Student: What surface does this minibinder cover on its target, an exosome subunit from Pyrobaculum?

Tutor: It covers an exposed strand edge, the loop leading into it, and parts of a neighbouring strand and helix. The binder meets them mainly with its third strand and second helix. All structures here, and every gain, loss or lack of change, are computed rather than measured.

Student: The target sequence is: MRCRYVEISVIIHATESLERVLEALRNFFGPLPIVVEVYEGHHGNPIYLATSYVEDCDGLLDKLCAAFSREVPASRGEGEGLYYLRLDKQALARGQVRAVDHDDVVRLKIRTKGDLCTG

The starting binder is: DEEDEFTLYTIALFNNLIFDFYMSKKDDKYFAEFYLKRDGRRILVYASNAKQLRKALRILEKRIAKRQ

This is the structural model for those sequences.
Amino acid sequence: MRCRYVEISVIIHATESLERVLEALRNFFGPLPIVVEVYEGHHGNPIYLATSYVEDCDGLLDKLCAAFSREVPASRGEGEGLYYLRLDKQALARGQVRAVDHDDVVRLKIRTKGDLCTG
Amino acid sequence: DEEDEFTLYTIALFNNLIFDFYMSKKDDKYFAEFYLKRDGRRILVYASNAKQLRKALRILEKRIAKRQ
């Protein structure tokens, strides 16, 4: 087993459809346990923080590696096997995987026992 | 039934942290709404089956622990 876990998080604003964003996560990641914390913004508008955690994740790494032609633009964290990846939230809602460096993202924290992509 | 037993187990596990509770199952999916006793924060949980629900509750537990 190469993948130890993937943590998934996304901030969903009141101007967005919570259900549409959650469905986008399910469409890409498959069935997920999802926890949504509802916060109150400065103007009383809801802010949603959706989080998930995937442990049986070798297949997910293969999917990511295939999507980026084995050159996944993930940042390395401290220690061995820790990677951070930011996926464009709006592209993901359309079924597309696109790595970006802005803030409208689904955040992945990926812990592996070796390289992110094999072969 | 198994769903009711799992729900009761979950509530007992978070009893001192959960203010209010509602559980339903629709289309073989679980939905739960909690309110934390500490600050009244609304929590929504989505899971596709009992195994996924247990994982969701572990996520919730870890997040609650970080805030203490």

Each candidate edits the best design so far, which we call the reference. What do L44E, L60E and K62M do together?

Tutor: Predicted binding is greatly reduced, and the model cannot place the binder reliably. In the reference, the binder's strand residue L44 rests on target V36 and its helix residue L60 on target V35, while K62 only grazes target Y53. Burying carboxylates against valines is probably costly, though the three effects cannot be separated.

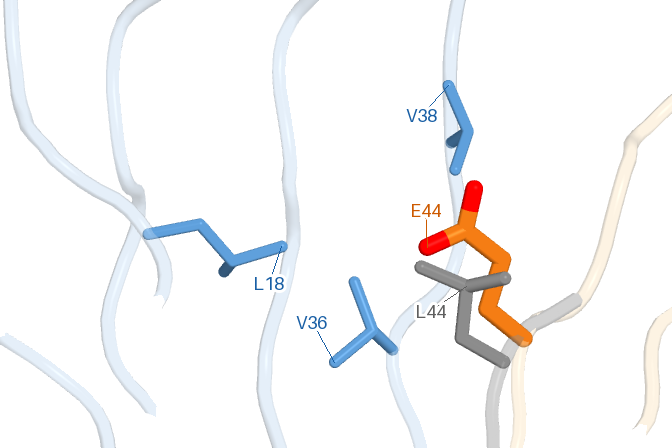
L44E is shown near target L18, V36 and V38, with the old side chain gray, the new one orange and target residues blue. Only one of the repeated predictions is pictured each time, with dashes for its possible hydrogen bonds; the text counts only contacts that most of the models share.

Student: What about R42E, in the third strand?

Tutor: Predicted affinity is lower. Either residue touches target V38 and shares a backbone hydrogen bond with it. Elsewhere, binder I43 loses its contact with target E37, and binder K29 comes near the similarly charged target R26, so the cost may be indirect.

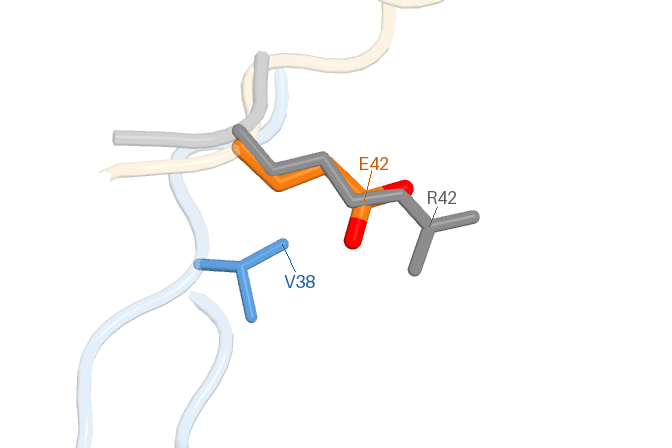
R42E is shown beside target V38.

Student: And I43L, next door?

Tutor: This candidate is less likely to bind, by the model. Leucine lies against target E37 just as isoleucine does, so the contacts don't explain it. Isoleucine's branching near the backbone may suit the strand better.

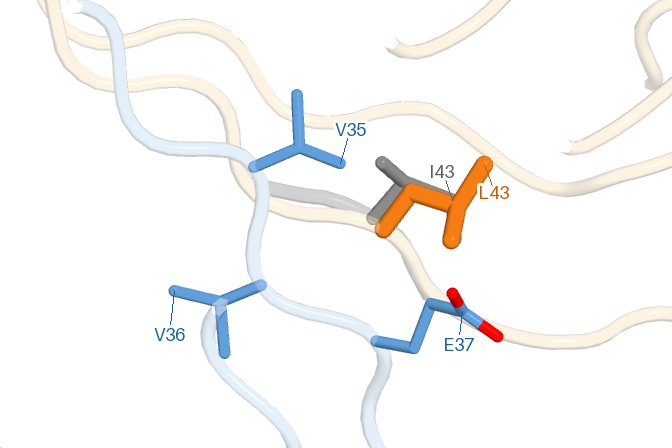
I43L appears with target V35, V36 and E37.

Student: How do Y46R, A47I and K55R fare?

Tutor: They are expected to reduce affinity sharply, and no dependable complex emerges. Binder Y46 normally nestles against target L22 and V36, with a backbone hydrogen bond to I34. Binder A47 hardly reaches target L32, and K55 leans on target P33. Losing the aromatic ring is a plausible cause, but any of the edits could contribute.

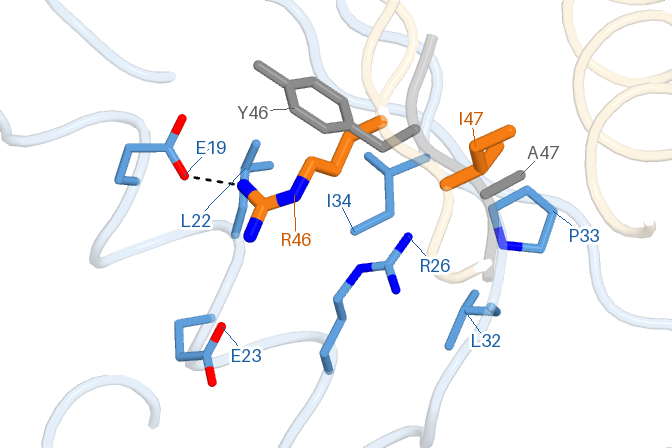
Y46R and A47I are shown among target residues including L22, R26, L32 and I34.

Student: What happens with I43T, I59E and R67K?

Tutor: Predicted affinity is far lower, with the binder's position left uncertain. In the reference, I59 on the second helix fits among target P33, V35, S52 and Y53, a largely nonpolar setting that probably disfavors a charge. Binder I43 contacts target E37 and R67 brushes it, so those edits may also matter.

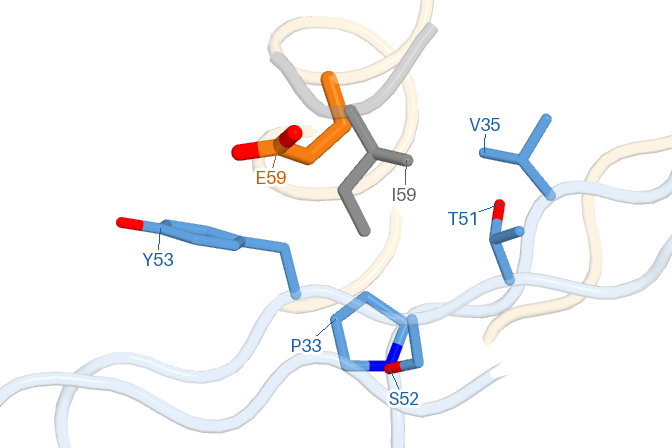
I59E is shown with target P33, V35, T51, S52 and Y53.

Student: And I59S alone?

Tutor: Predicted binding is reduced. Of isoleucine's broad contact, the small polar serine keeps only a glancing touch on target Y53. Binder R41 gains a salt bridge to target E37, and binder R63 a hydrogen bond to target T51, but these apparently cannot replace the nonpolar bulk.

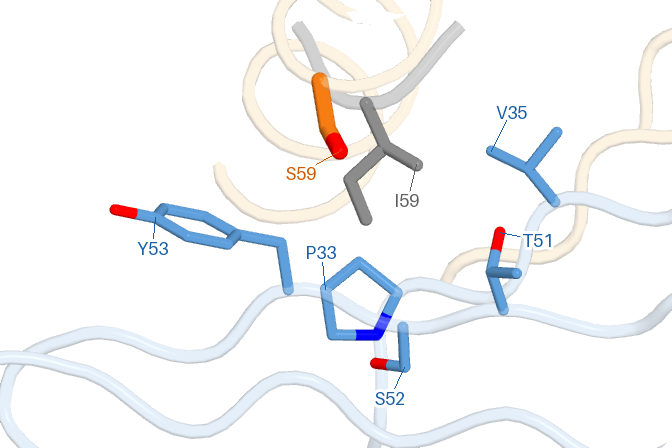
I59S appears beside target P33, V35, T51, S52 and Y53.

Student: Back on the strand, what does Y46E do?

Tutor: It is expected to reduce affinity. Glutamate keeps the backbone bond to target I34 and forms a salt bridge and hydrogen bond with target R26, but gives up the ring's contacts with L22 and V36. Binder I59 also loses touch with target V35, and binder K29 nears R26.

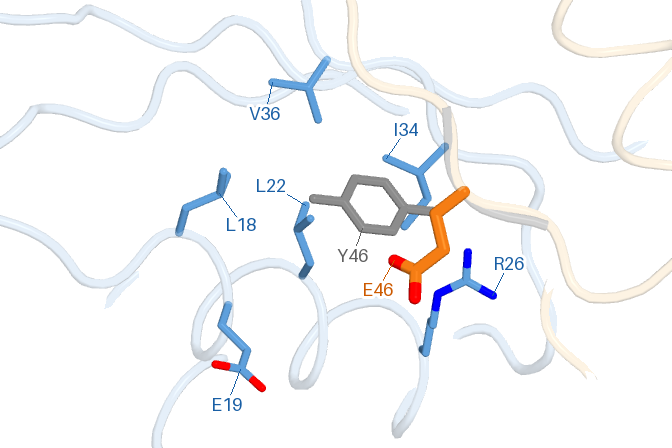
Y46E is shown with target residues including L22, R26, I34 and V36.

Student: And the shorter acid, Y46D?

Tutor: Predicted affinity is again lower than the reference's. Aspartate also pairs with target R26 and leaves L22 and V36. Both acids suggest that covering this hydrophobic patch is worth more than an ion pair.

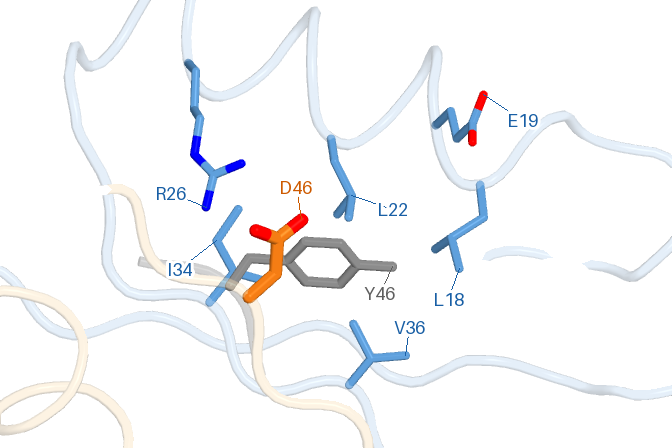
Y46D appears near target L22, R26, I34 and V36.

Student: What about I43R?

Tutor: The model makes this candidate much less likely to bind. Arginine keeps the contact with target E37 and adds a salt bridge, while binder Q52 loses target P33 and binder K29 approaches target R26. As with leucine, isoleucine's particular shape may be what is missed.

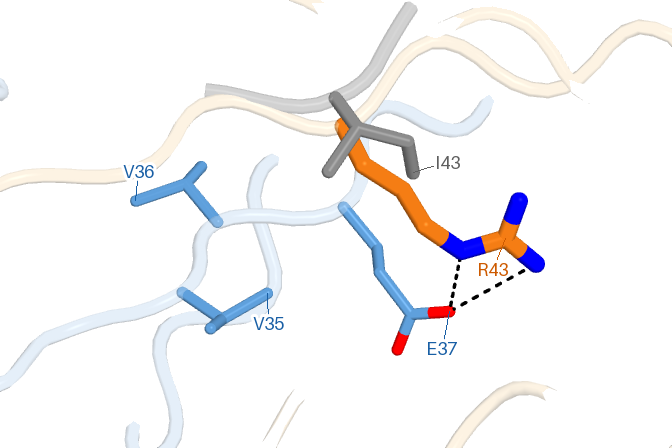
I43R is shown with target V35, V36 and E37.

Student: How does Q52L, on the second helix, turn out?

Tutor: Predicted binding is improved, and this candidate becomes the reference. Glutamine lies against target L32 and P33, whereas leucine meets P31 and P33. Proline rings offer a nonpolar surface, which plausibly suits leucine better than a polar amide.

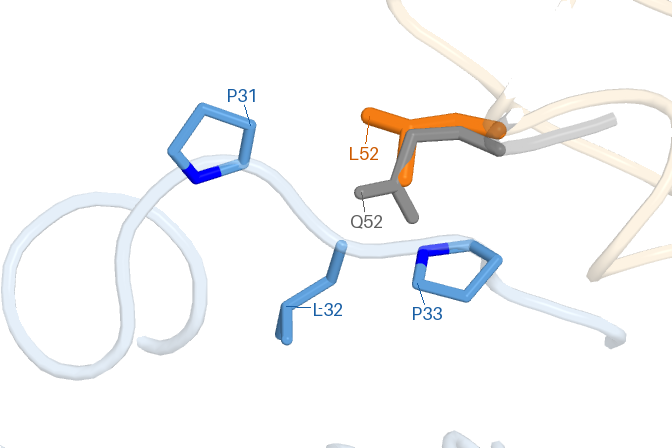
Q52L appears beside target P31, L32 and P33.

Student: With L52 carried forward, what does L44H do?

Tutor: Predicted affinity is much lower. Histidine preserves the backbone hydrogen bond with target V36 but loses leucine's side-chain contacts with V36 and V38. Binder Y46 also stops pressing on target I34. Strand pairing seems to need a hydrophobic side chain over these valines.

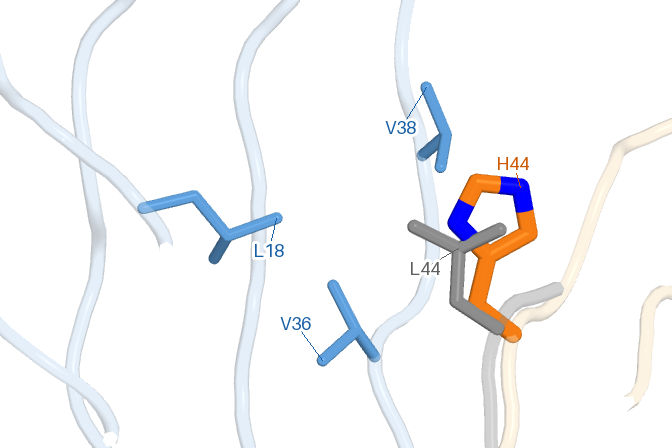
L44H is shown with target L18, V36 and V38.

Student: And R67E, near the end of the second helix?

Tutor: Predicted binding is essentially unchanged, so R67 stays. In the current reference it forms a salt bridge with target E37 and a hydrogen bond with target Y39. Glutamate instead puts like charges together, but binder R41 picks up both interactions, which may compensate.

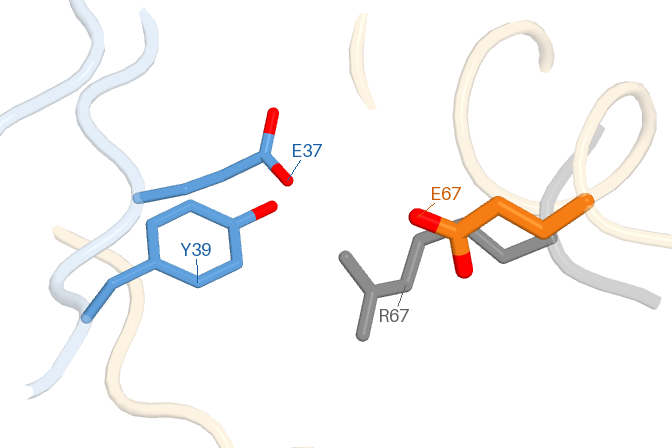
R67E appears near target E37 and Y39.

Student: What about R67W?

Tutor: Predicted affinity stays about level, and the reference is kept. Tryptophan trades arginine's polar interactions for simple contact with target E37. With both an acid and a large aromatic accepted, this position looks tolerant.

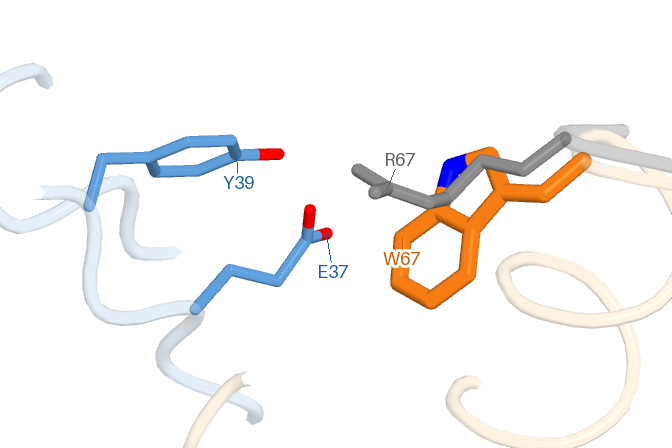
R67W is shown beside target E37 and Y39.

Student: What comes of combining R42I, Y46V and L52M?

Tutor: They are expected to reduce affinity greatly, and the model finds no convincing arrangement. The edits alter binder contacts with target V38, with the L22, I34 and V36 patch, and with P31 and P33, respectively. Valine may be too short to replace tyrosine, but its effect is not isolated.

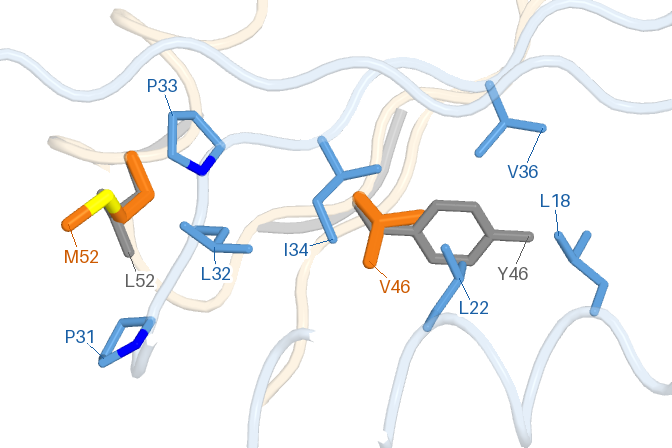
Y46V and L52M appear with target residues including L22, P31, P33, I34 and V36.

Student: And L52Y by itself?

Tutor: Predicted binding is strongly reduced. Tyrosine still touches target P31 and P33, although binder Y46 no longer lies against target I34. The larger ring may shift the fit, but the contacts hardly account for so big a drop.

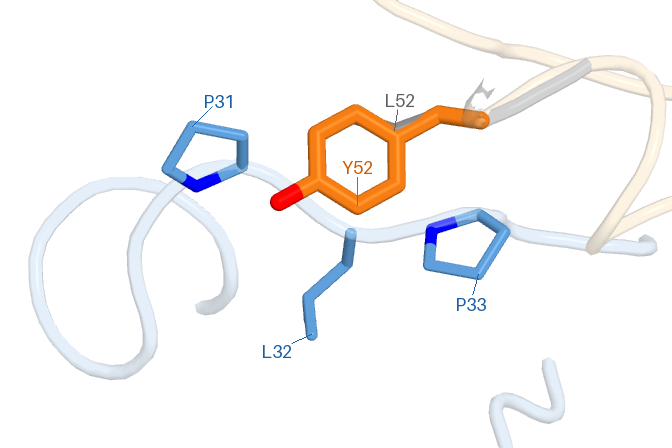
L52Y is shown with target P31, L32 and P33.

Student: How about D1S, K29L and S48E?

Tutor: Together they are expected to enhance affinity, and all three enter the reference. Binder L29, on the second strand, reaches target R26, where lysine has no lasting contact. In a binder loop, S48 only skims target P31, whereas E48 rests against both P31 and R26. Position 1 makes no stable contact either way, and binder Y46 loses its packing with target I34. Removing a positive charge and adding a negative one near R26 may help, but no single edit can take the credit.

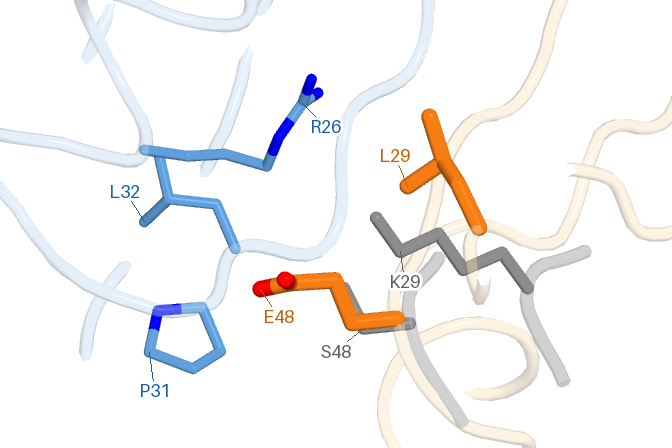
S48E and K29L appear near target R26, P31 and L32.

Student: What do R41Y, L60R and R63Y do?

Tutor: This candidate is far less likely to bind, by the model, and its placement is unreliable. In the reference, binder R41 touches target Y39, L60 covers target V35, and R63 forms a salt bridge with target E37. A charge against valine and a lost ion pair are both plausible costs.

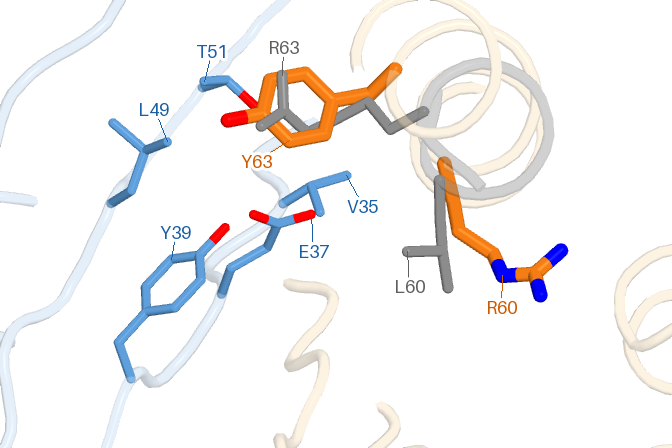
R63Y and L60R are shown with target V35, E37, Y39, L49 and T51.

Student: And L57E, in the second helix?

Tutor: Predicted affinity is higher, making this the reference. Neither residue contacts the target consistently, so the effect is presumably indirect. Binder R41 gains a salt bridge with target E37, and binder K55 gains packing and a backbone hydrogen bond with target Y53. Meanwhile, binder L29 and A56 lose contact with target R26 and P33, respectively, and R67 loses its hydrogen bond to target Y39. Why this trade is favorable is unclear.

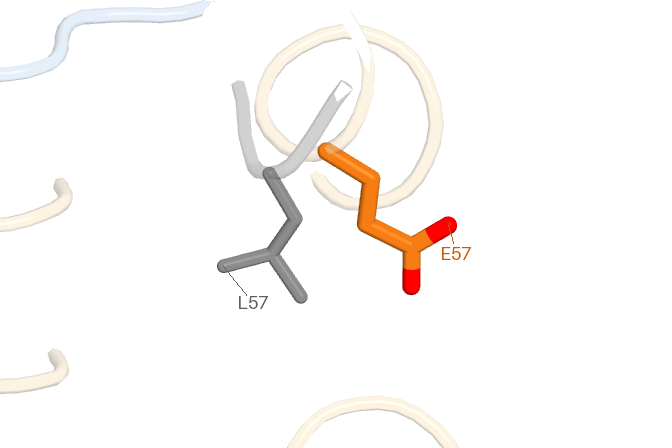
L57E is shown with no target residue close enough to draw.

Student: What does K55E do on that same helix?

Tutor: Predicted binding is greatly reduced. The binder's glutamate still touches target P33 but loses lysine's interactions with target Y53 and its salt bridge to the target's own E55. Binder A56 regains P33, while binder I64 loses target E37. This acidic corner probably favors a long, positive side chain.

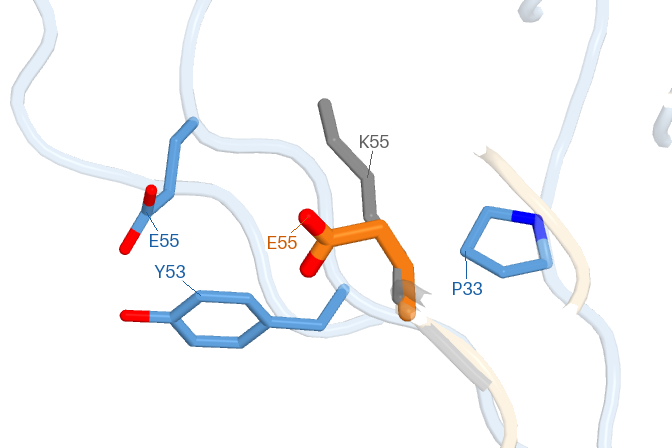
Binder edit K55E appears with target P33, Y53 and E55.

Student: Which design is best overall?

Tutor: The one carrying D1S, K29L, S48E, Q52L and L57E. Its predicted affinity is far higher than the starting binder's, and its interface is modelled with confidence.

Its sequence is: SEEDEFTLYTIALFNNLIFDFYMSKKDDLYFAEFYLKRDGRRILVYAENAKLLRKAERILEKRIAKRQ

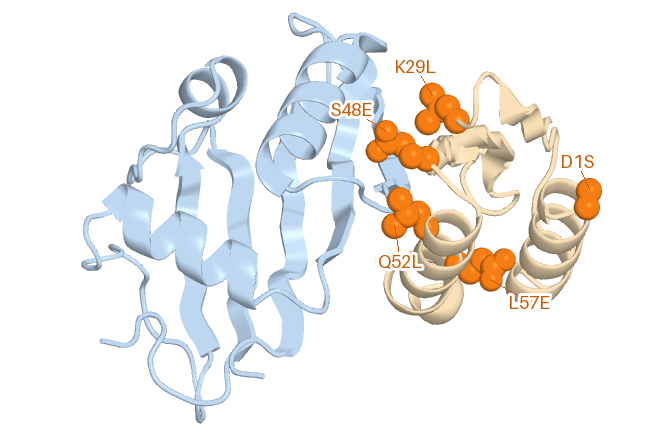
The whole final complex is shown with the target pale blue, the binder pale orange and side chains that differ from the start as orange spheres.

Student: So what does this target want from a binder?

Tutor: The predictions favor a paired strand with hydrophobic cover. The backbones of binder residues 42, 44 and 46 bond to target V38, V36 and I34. Along that strand, the preferred side chains are isoleucine at 43, leucine at 44 over the valines, and tyrosine at 46 against target L22, I34 and V36. On the helix, they are aliphatic: L52 on the target's prolines, I59 among target P33, V35 and Y53, and probably L60 on V35, though it is only edited in combinations.

Around that core, the predictions favor complementary charges: binder R41 and R63 toward target E37, binder K55 and R58 toward target E55, and binder E48 toward target R26. Binder position 67 can vary. They disfavor shrinking I59, putting tyrosine at 52, reversing the charge at 42 or 55, and exchanging the core's hydrophobic side chains for polar or charged ones, even when that creates a salt bridge.